# Editing a minibinder against deoxyribose-phosphate aldolase

The target is deoxyribose-phosphate aldolase from Bacillota.

Target sequence: MSLARMIDHTLLRADATEAEVKKLTEEAKTYEFASVCVNPTWVKFSAEQLKGTTVKVCTVIGFPLGASTSAVKAFEAQDAIANGATEVDMVINIGALKDKNDRVVEQDIKAVVEAAKGKALVKVIIETCLLTDEEKERACRLSVQAGADFVKTSTGFSTGGATPEDIRLMRQTVGPDIGVKASGGVRSSKI

Starting binder: QRSADIDFMREIFADYGIDLDEVLDLDELEDGDFDWSASLDSRGDSETFELTVYPYEDVDEEPFLRSVLDLVEGFGPKLAEAGIRFRVITVVN

Backbone model:
Amino acid sequence: MSLARMIDHTLLRADATEAEVKKLTEEAKTYEFASVCVNPTWVKFSAEQLKGTTVKVCTVIGFPLGASTSAVKAFEAQDAIANGATEVDMVINIGALKDKNDRVVEQDIKAVVEAAKGKALVKVIIETCLLTDEEKERACRLSVQAGADFVKTSTGFSTGGATPEDIRLMRQTVGPDIGVKASGGVRSSKI
Amino acid sequence: QRSADIDFMREIFADYGIDLDEVLDLDELEDGDFDWSASLDSRGDSETFELTVYPYEDVDEEPFLRSVLDLVEGFGPKLAEAGIRFRVITVVN
Repeated sequence: MSLARMIDHTLLRADATEAEVKKLTEEAKTYEFASVCVNPTWVKFSAEQLKGTTVKVCTVIGFPLGASTSAVKAFEAQDAIANGATEVDMVINIGALKDKNDRVVEQDIKAVVEAAKGKALVKVIIETCLLTDEEKERACRLSVQAGADFVKTSTGFSTGGATPEDIRLMRQTVGPDIGVKASGGVRSSKI
Repeated sequence: QRSADIDFMREIFADYGIDLDEVLDLDELEDGDFDWSASLDSRGDSETFELTVYPYEDVDEEPFLRSVLDLVEGFGPKLAEAGIRFRVITVVN
């Protein structure tokens, strides 16, 4: 087993060019990384560049704001999967969560889960730095109810990440069987 | 100093009964030509420690990737001995 297969190779800048995505995929292929993660517009190109390799394609849905309609998120996920993505990371509807509109939050996640059913993993980013503890707990419960495979703390595009206390709360909330992906801090990048 | 991320890692590893300083060479992380943050990816009884790494501005990508490969080679086996999988997420410019 190659140690390089512990590496996920990511380029999510808004201004990424085809040449930069091509370089990303060439590196992933050369070193045999586990995956590349790209914005949806680059999924098809990346999958084509990686055809015949073991390198997987991951993308993001409703990212980073979570503010797209559920129908748009579902179509975005469906389109990405048809183009070769095997993992999709969606952002929760943060505004609806704060309005305590739990049906909308759950339905939004479920729409993406159904689009991905049998084809791709779904991770739900809740953006903990914008949420109270009650909102974190509720977001996690709604994600589990909707059928998500993982909950994640952060997009990397906001002002903060998870604390150890956030991770403990999320693990307690979702139980042992649902994935929890939590990041300690958010790094500013000069792109 | 990266004290908040180091405190995060120490608390996470302590929850598993593991001394962070015995598993990770923190001087190696701090000397690298990259910024980093830590995360935990867990499901069921399976735990994966993830390190997200960002090249500093003006660091060439090939030396950066070599540093990441060295990091995986150094830390991966020690984490595996502790029953923890290791993943690195590279975020390129």

All structures and binding outcomes here are computed predictions, with no measurements behind them.

## Ser37Asp, Ser42Thr and Asn93Gln

Here is how this variant fares: it is predicted to bind about as well as the starting design, which remains the parent. On the binder's first strand, Asp37 adds a hydrogen bond to the backbone of target Gly185, and Thr42 keeps serine's bonds to target Arg171 and Val180. At the binder's tail, Gln93 loses a backbone bond to target Arg13.

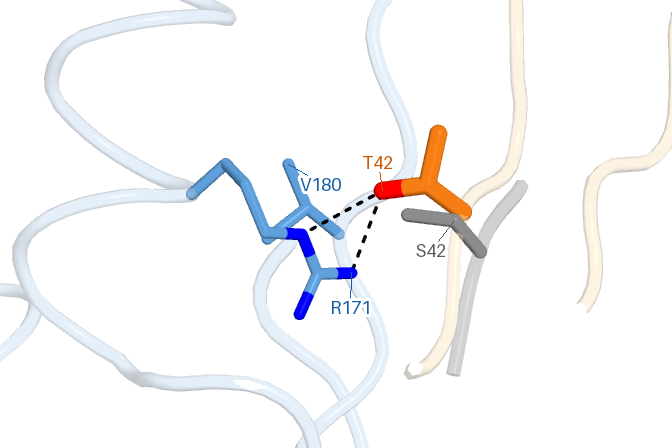
Ser42Thr beside target Arg171 and Val180, with the old side chain gray, the new one orange and target residues blue. These views use one predicted model apiece and draw its polar contacts as dashes; only those that persist from model to model count as bonds in the text.

## Phe8Asn, Ser37Asp and Asn93Gln

For this trio, the predicted verdict is favorable, and it becomes the parent. In the binder's first helix, Phe8 lay against target Thr163, Pro164, Ile167 and Gly184; the smaller Asn8 keeps only Pro164. Binder Ile6 and Met9 now reach target Val186 and Gly184, and Asp37 bonds to the backbone of target Gly185 and Val186. Removing the ring may let the helix settle against this loop, though Phe8Asn is never tested alone.

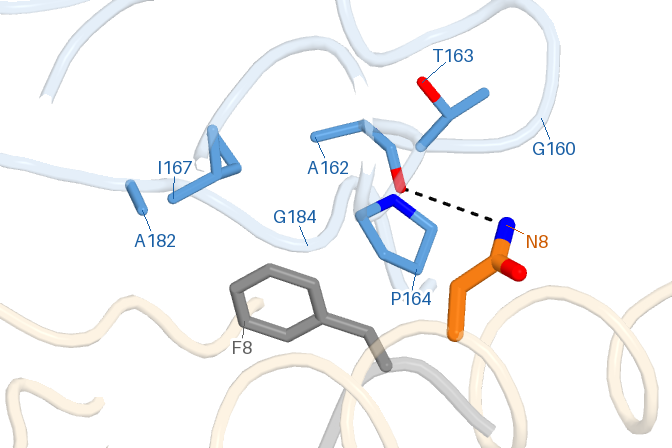
Phe8Asn with target Thr163, Pro164, Ile167 and Gly184.

## Ala38Ser, Glu50Gln and Glu61Trp

With these edits, predicted binding worsens sharply, and the parent stays. No reliable bound arrangement emerges, so only the old contacts offer clues. Binder Ala38 pairs its backbone with target Gly184, while Glu50 (second strand) and Glu61 (third helix) form salt bridges with target Lys181 and Lys23. Neither neutral replacement can preserve its salt bridge, which may contribute.

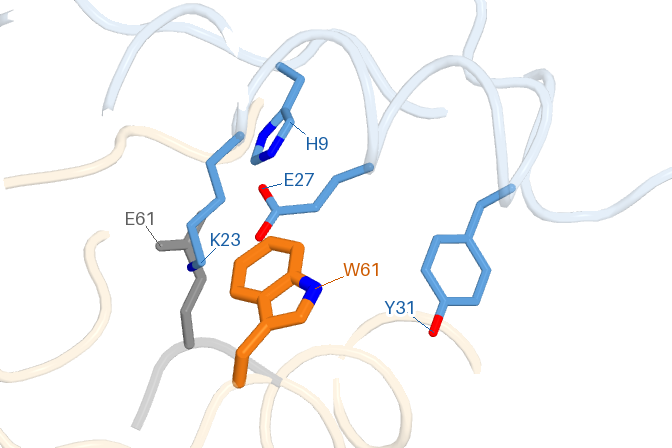
Glu61Trp with target His9, Lys23, Glu27 and Tyr31.

## Asp35Tyr, Ala38Tyr, Ser42Tyr and Glu61Arg

With these four in place, modelled binding falls steeply, so none is kept. The binder shifts, and its first strand loses hydrogen bonds from positions 35, 38 and 42 to target Ser188, Gly184, Arg171 and Val180. The tyrosines are probably too bulky for such a close fit. Binder Arg61 trades a salt bridge with target Lys23 for one with Glu27.

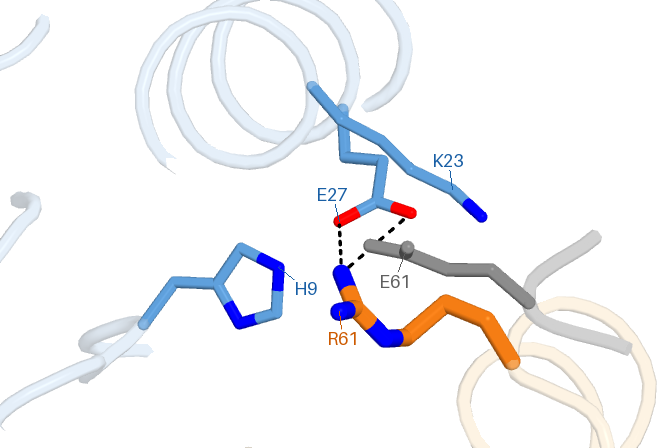
Glu61Arg with target His9, Lys23 and Glu27.

## Glu11Arg, Val88Gln and Val91His

This variant is predicted to bind less tightly than the parent and is dropped. In the binder's first helix, Arg11 gains a salt bridge to target Glu165 but faces Arg168, glutamate's former partner, with a like charge. On the third strand, Gln88 loses valine's backbone bond to target Met6, and His91 only grazes the target. Binder Val68 and Val72 also leave target Ile7, so several causes are plausible.

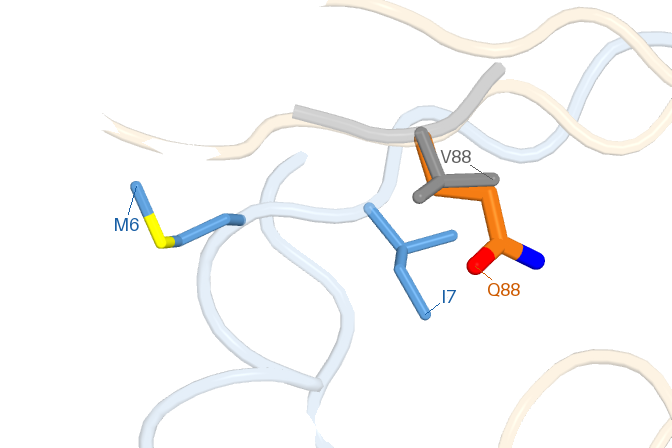
Val88Gln with target Met6 and Ile7.

## Asp5Leu

The story for Asp5Leu is that predicted binding is about the same, and the parent stays. Either side chain rests on target Val186 from the binder's first helix, while neighboring Ile6 loses that contact in the variant. Extra hydrophobicity here seems to buy nothing.

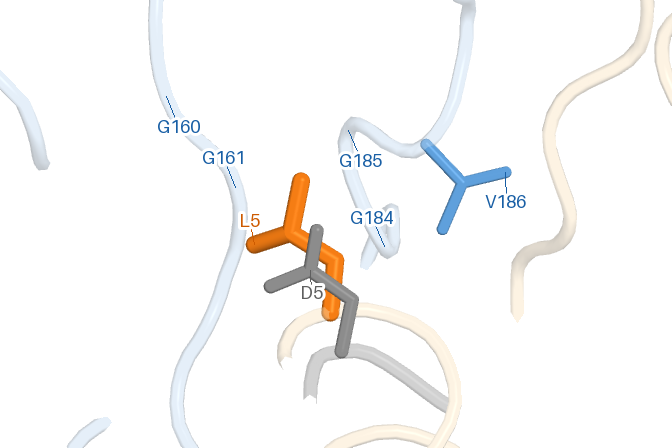
Asp5Leu with target Gly184, Gly185 and Val186.

## Glu73Ala

Looking at Glu73Ala, the computed verdict is neutral, and the edit is not kept. Glu73, in the binder's third helix, leans on target Leu3, which alanine hardly reaches. That contact appears dispensable.

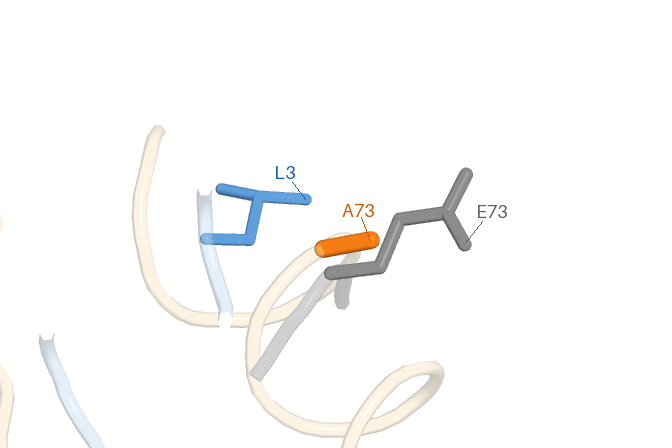
Glu73Ala with target Leu3.

## Glu30His, Val72Trp and Arg87Lys

Under these edits, predicted binding holds, leaving the parent unchanged. Position 30, in the binder's second helix, stays clear of the target. Trp72, in the third helix, keeps target Met6 and Ile7 but exchanges Leu3 for Arg5. On the third strand, Lys87 loses arginine's salt bridge to target Asp8. These changes may be individually mild or may cancel.

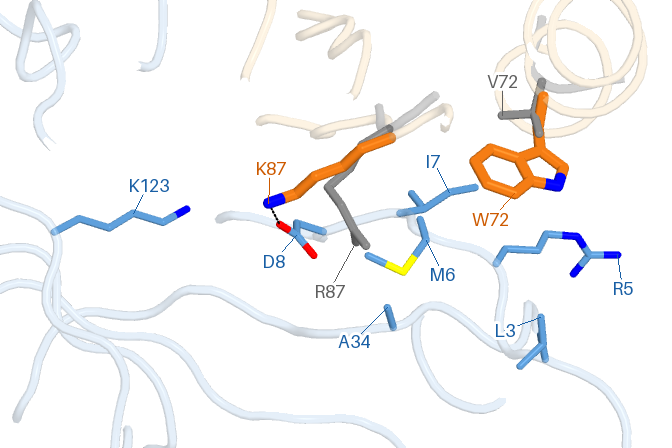
Val72Trp and Arg87Lys with target Leu3, Arg5, Met6, Ile7 and Asp8.

## Val92Leu

With Val92Leu in place, predicted binding rises, making this the parent. The residue sits just past the binder's third strand and keeps its backbone bond to target Thr10. Valine touched target Leu11; leucine instead nestles against His9 and Leu24. Its longer nonpolar side chain probably fills this spot better.

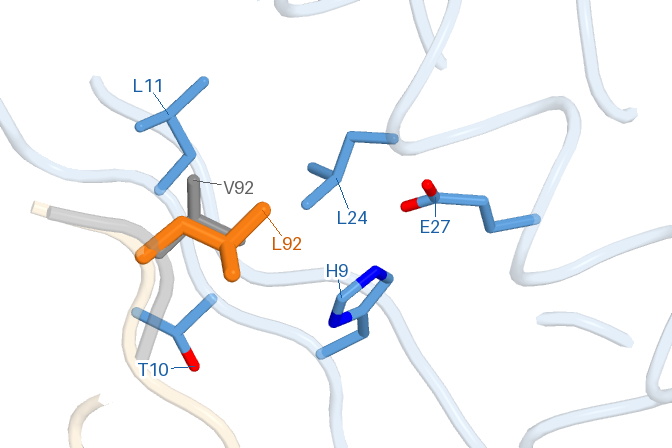
Val92Leu with target His9, Thr10, Leu11 and Leu24.

## Asp35Asn, Leu69Gln, Arg87Gln and Leu92Phe

The modelled complex is far weaker than the parent's, and the edits are discarded. The binder has no dependable placement, so causes are uncertain. Its Asp35 and Arg87 had salt bridges to target Arg187 and Asp8, which amides cannot form. Gln69 puts a polar group where leucine met target Ala4, Ile7 and Tyr31, and Phe92 may crowd target His9 and Leu24.

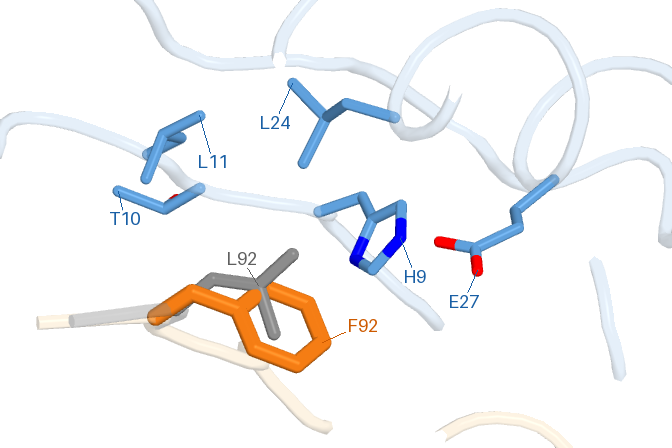
Leu92Phe with target His9, Thr10, Leu11 and Leu24.

## Ile6Leu, Ser39Ala and Leu65Glu

Here the prediction is much worse binding, so the parent stands. In the binder's third helix, Glu65 retains leucine's neighbors, target Glu27, Tyr31 and Phe33, but brings a negative charge beside an acid and aromatic rings. Nearby, binder Glu61 loses its salt bridge to target Lys23. Binder Leu6 also leaves target Val186, while Ala39 settles on target Lys181. The misplaced charge is the likeliest cause, though it is not isolated.

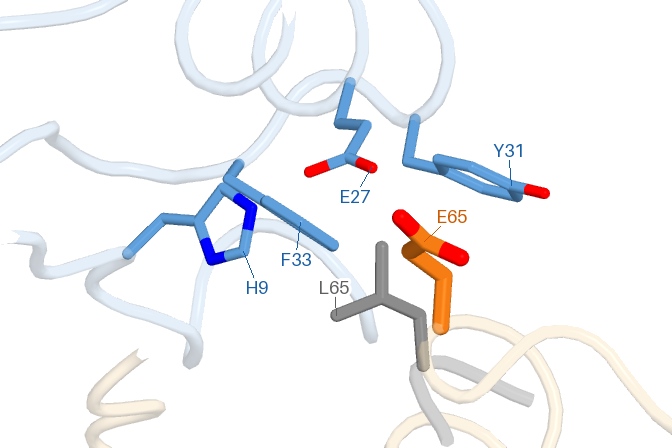
Leu65Glu with target Glu27, Tyr31 and Phe33.

## Asp5Gly, Ser39Gly, Thr90Glu and Leu92His

For this set, the predicted verdict is unfavorable, and nothing carries forward. Binder His92 keeps the backbone bond to target Thr10 but loses leucine's packing on His9 and Leu24. Binder Glu90 preserves strand pairing yet gives up threonine's additional bonds to target Asp8 and Thr10. The glycines only brush the target and may loosen the binder's first helix and strand.

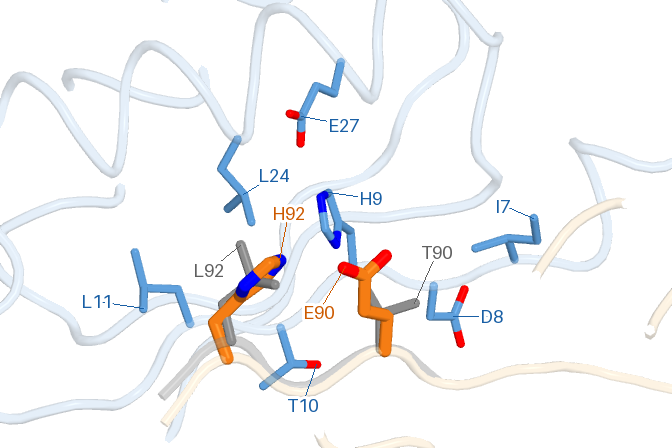
Thr90Glu and Leu92His with target Asp8, His9, Thr10 and Leu24.

## Asp41Ile

With Asp41Ile, computed binding improves, and the variant becomes the parent. On the binder's first strand, aspartate lay against target Lys181 without forming a salt bridge. Isoleucine touches both Lys181 and Phe150. A branched, nonpolar side chain suits strands and plausibly matches lysine's hydrocarbon stem and the neighboring ring.

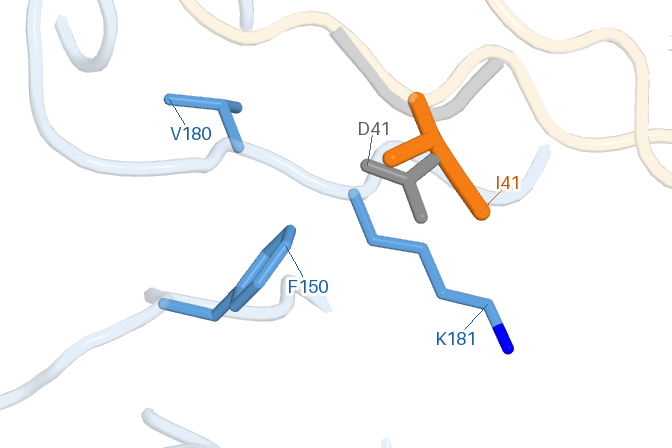
Asp41Ile with target Phe150, Val180 and Lys181.

## Ile6Leu, Ser42Thr and Leu69Phe

With these three in place, predicted binding rises, and all carry forward. Binder Leu6 and Thr42 preserve their predecessors' contacts. In the binder's third helix, Phe69 keeps target Ala4, Ile7 and Tyr31 and adds Leu3 and Phe33. Fuller coverage of this hydrophobic patch is a plausible explanation, although the edits are not separated.

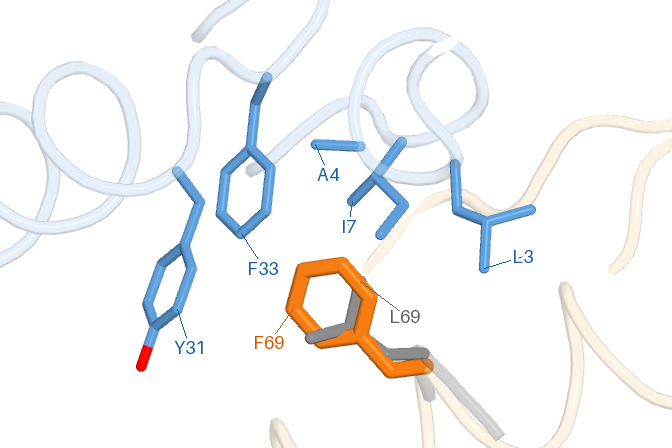
Leu69Phe with target Leu3, Ala4, Ile7, Tyr31 and Phe33.

## Met9Leu, Asp37Glu and Phe86Tyr

This variant is expected to bind far less tightly than the parent and is set aside. Binder Glu37 lies on target Ser183 and Gly184, losing aspartate's bonds to the Gly185 and Val186 backbone. Binder Arg2 and Asp5 also lose their hold on that loop. Binder Leu9 adds contact with target Ser183, and Tyr86 with target Met6. The longer acid may fit the loop poorly, but it cannot be blamed alone.

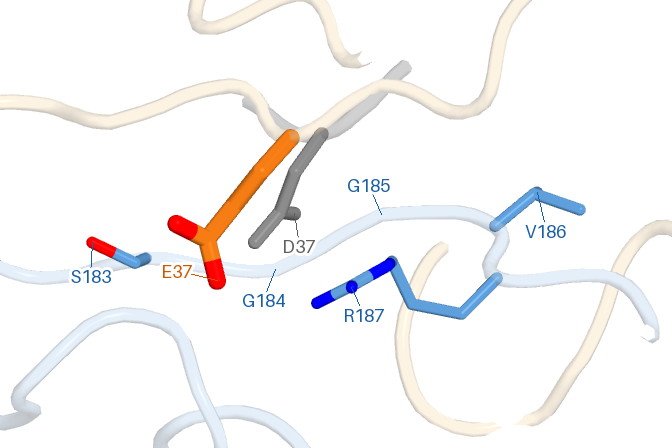
Asp37Glu with target Ser183, Gly184, Gly185 and Val186.

## Asp5Asn, Leu24Ile, Glu57Arg and Val72Leu

The outcome here is better predicted binding, and all four edits are kept. Binder Asn5 gives up aspartate's packing on target Val186 but hydrogen-bonds to the Gly185 backbone, perhaps using its amide as a donor. Binder Leu72 meets target Leu3, Met6 and Ile7 just as valine did, and loop positions 24 and 57 make no lasting target contact. Binder Ile41 loses target Phe150, so the contacts explain the gain only partly.

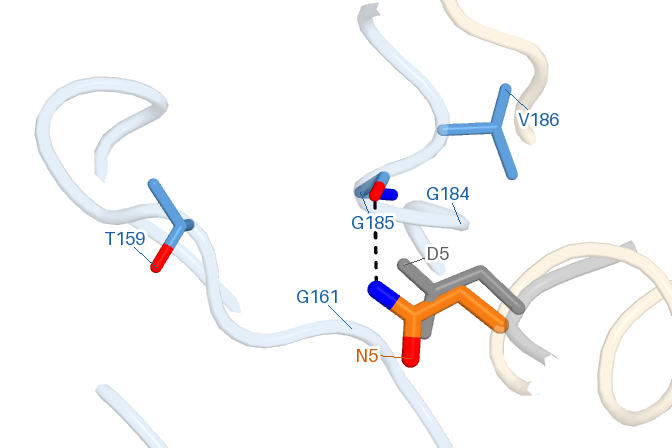
Asp5Asn with target Gly184, Gly185 and Val186.

## The final design

This last variant is the best overall, with a confidently modelled interface and far better predicted binding than the starting design.

Final binder: QRSANLDNMREIFADYGIDLDEVIDLDELEDGDFDWDASLITRGDSETFELTVYPYRDVDEEPFLRSVFDLLEGFGPKLAEAGIRFRVITVLQ

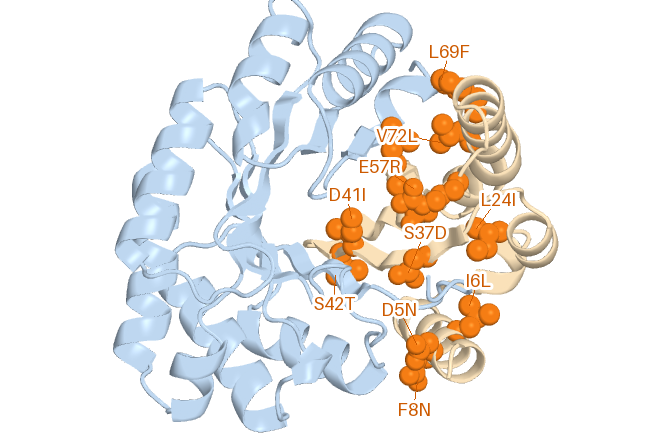
The final complex, with the target pale blue, the binder pale orange and side chains that differ from the start as orange spheres.

## What this target wants

The predictions favor backbone pairing along two stretches: binder positions 36 to 44 with target Pro176 to Arg187, and binder 88 to 92 with target Met6 to Thr10. They favor compact polar binder residues there: Asp35 and Asp37 by the target's Gly185 to Ser189 loop, serine or threonine at 42, and Thr90. Binder Asn5 and Asn8 accompany gains nearby.

Nonpolar binder side chains are favored elsewhere. Leu92 against target His9 and Leu24, and Ile41 against target Lys181, have the firmest support, each improving predicted binding alone. Binder Leu65, Phe69 and Leu72 cover the target patch of Leu3, Ile7, Tyr31 and Phe33. The best design also retains binder Glu11, Glu50 and Glu61 opposite target Arg168, Lys181 and Lys23.

The predictions argue against bulky rings at binder positions 35, 38 and 42, a longer acid at 37, polar residues at 65, 69 or 92, and stripping several salt bridges at once. These warnings come from combined edits, so each is tentative.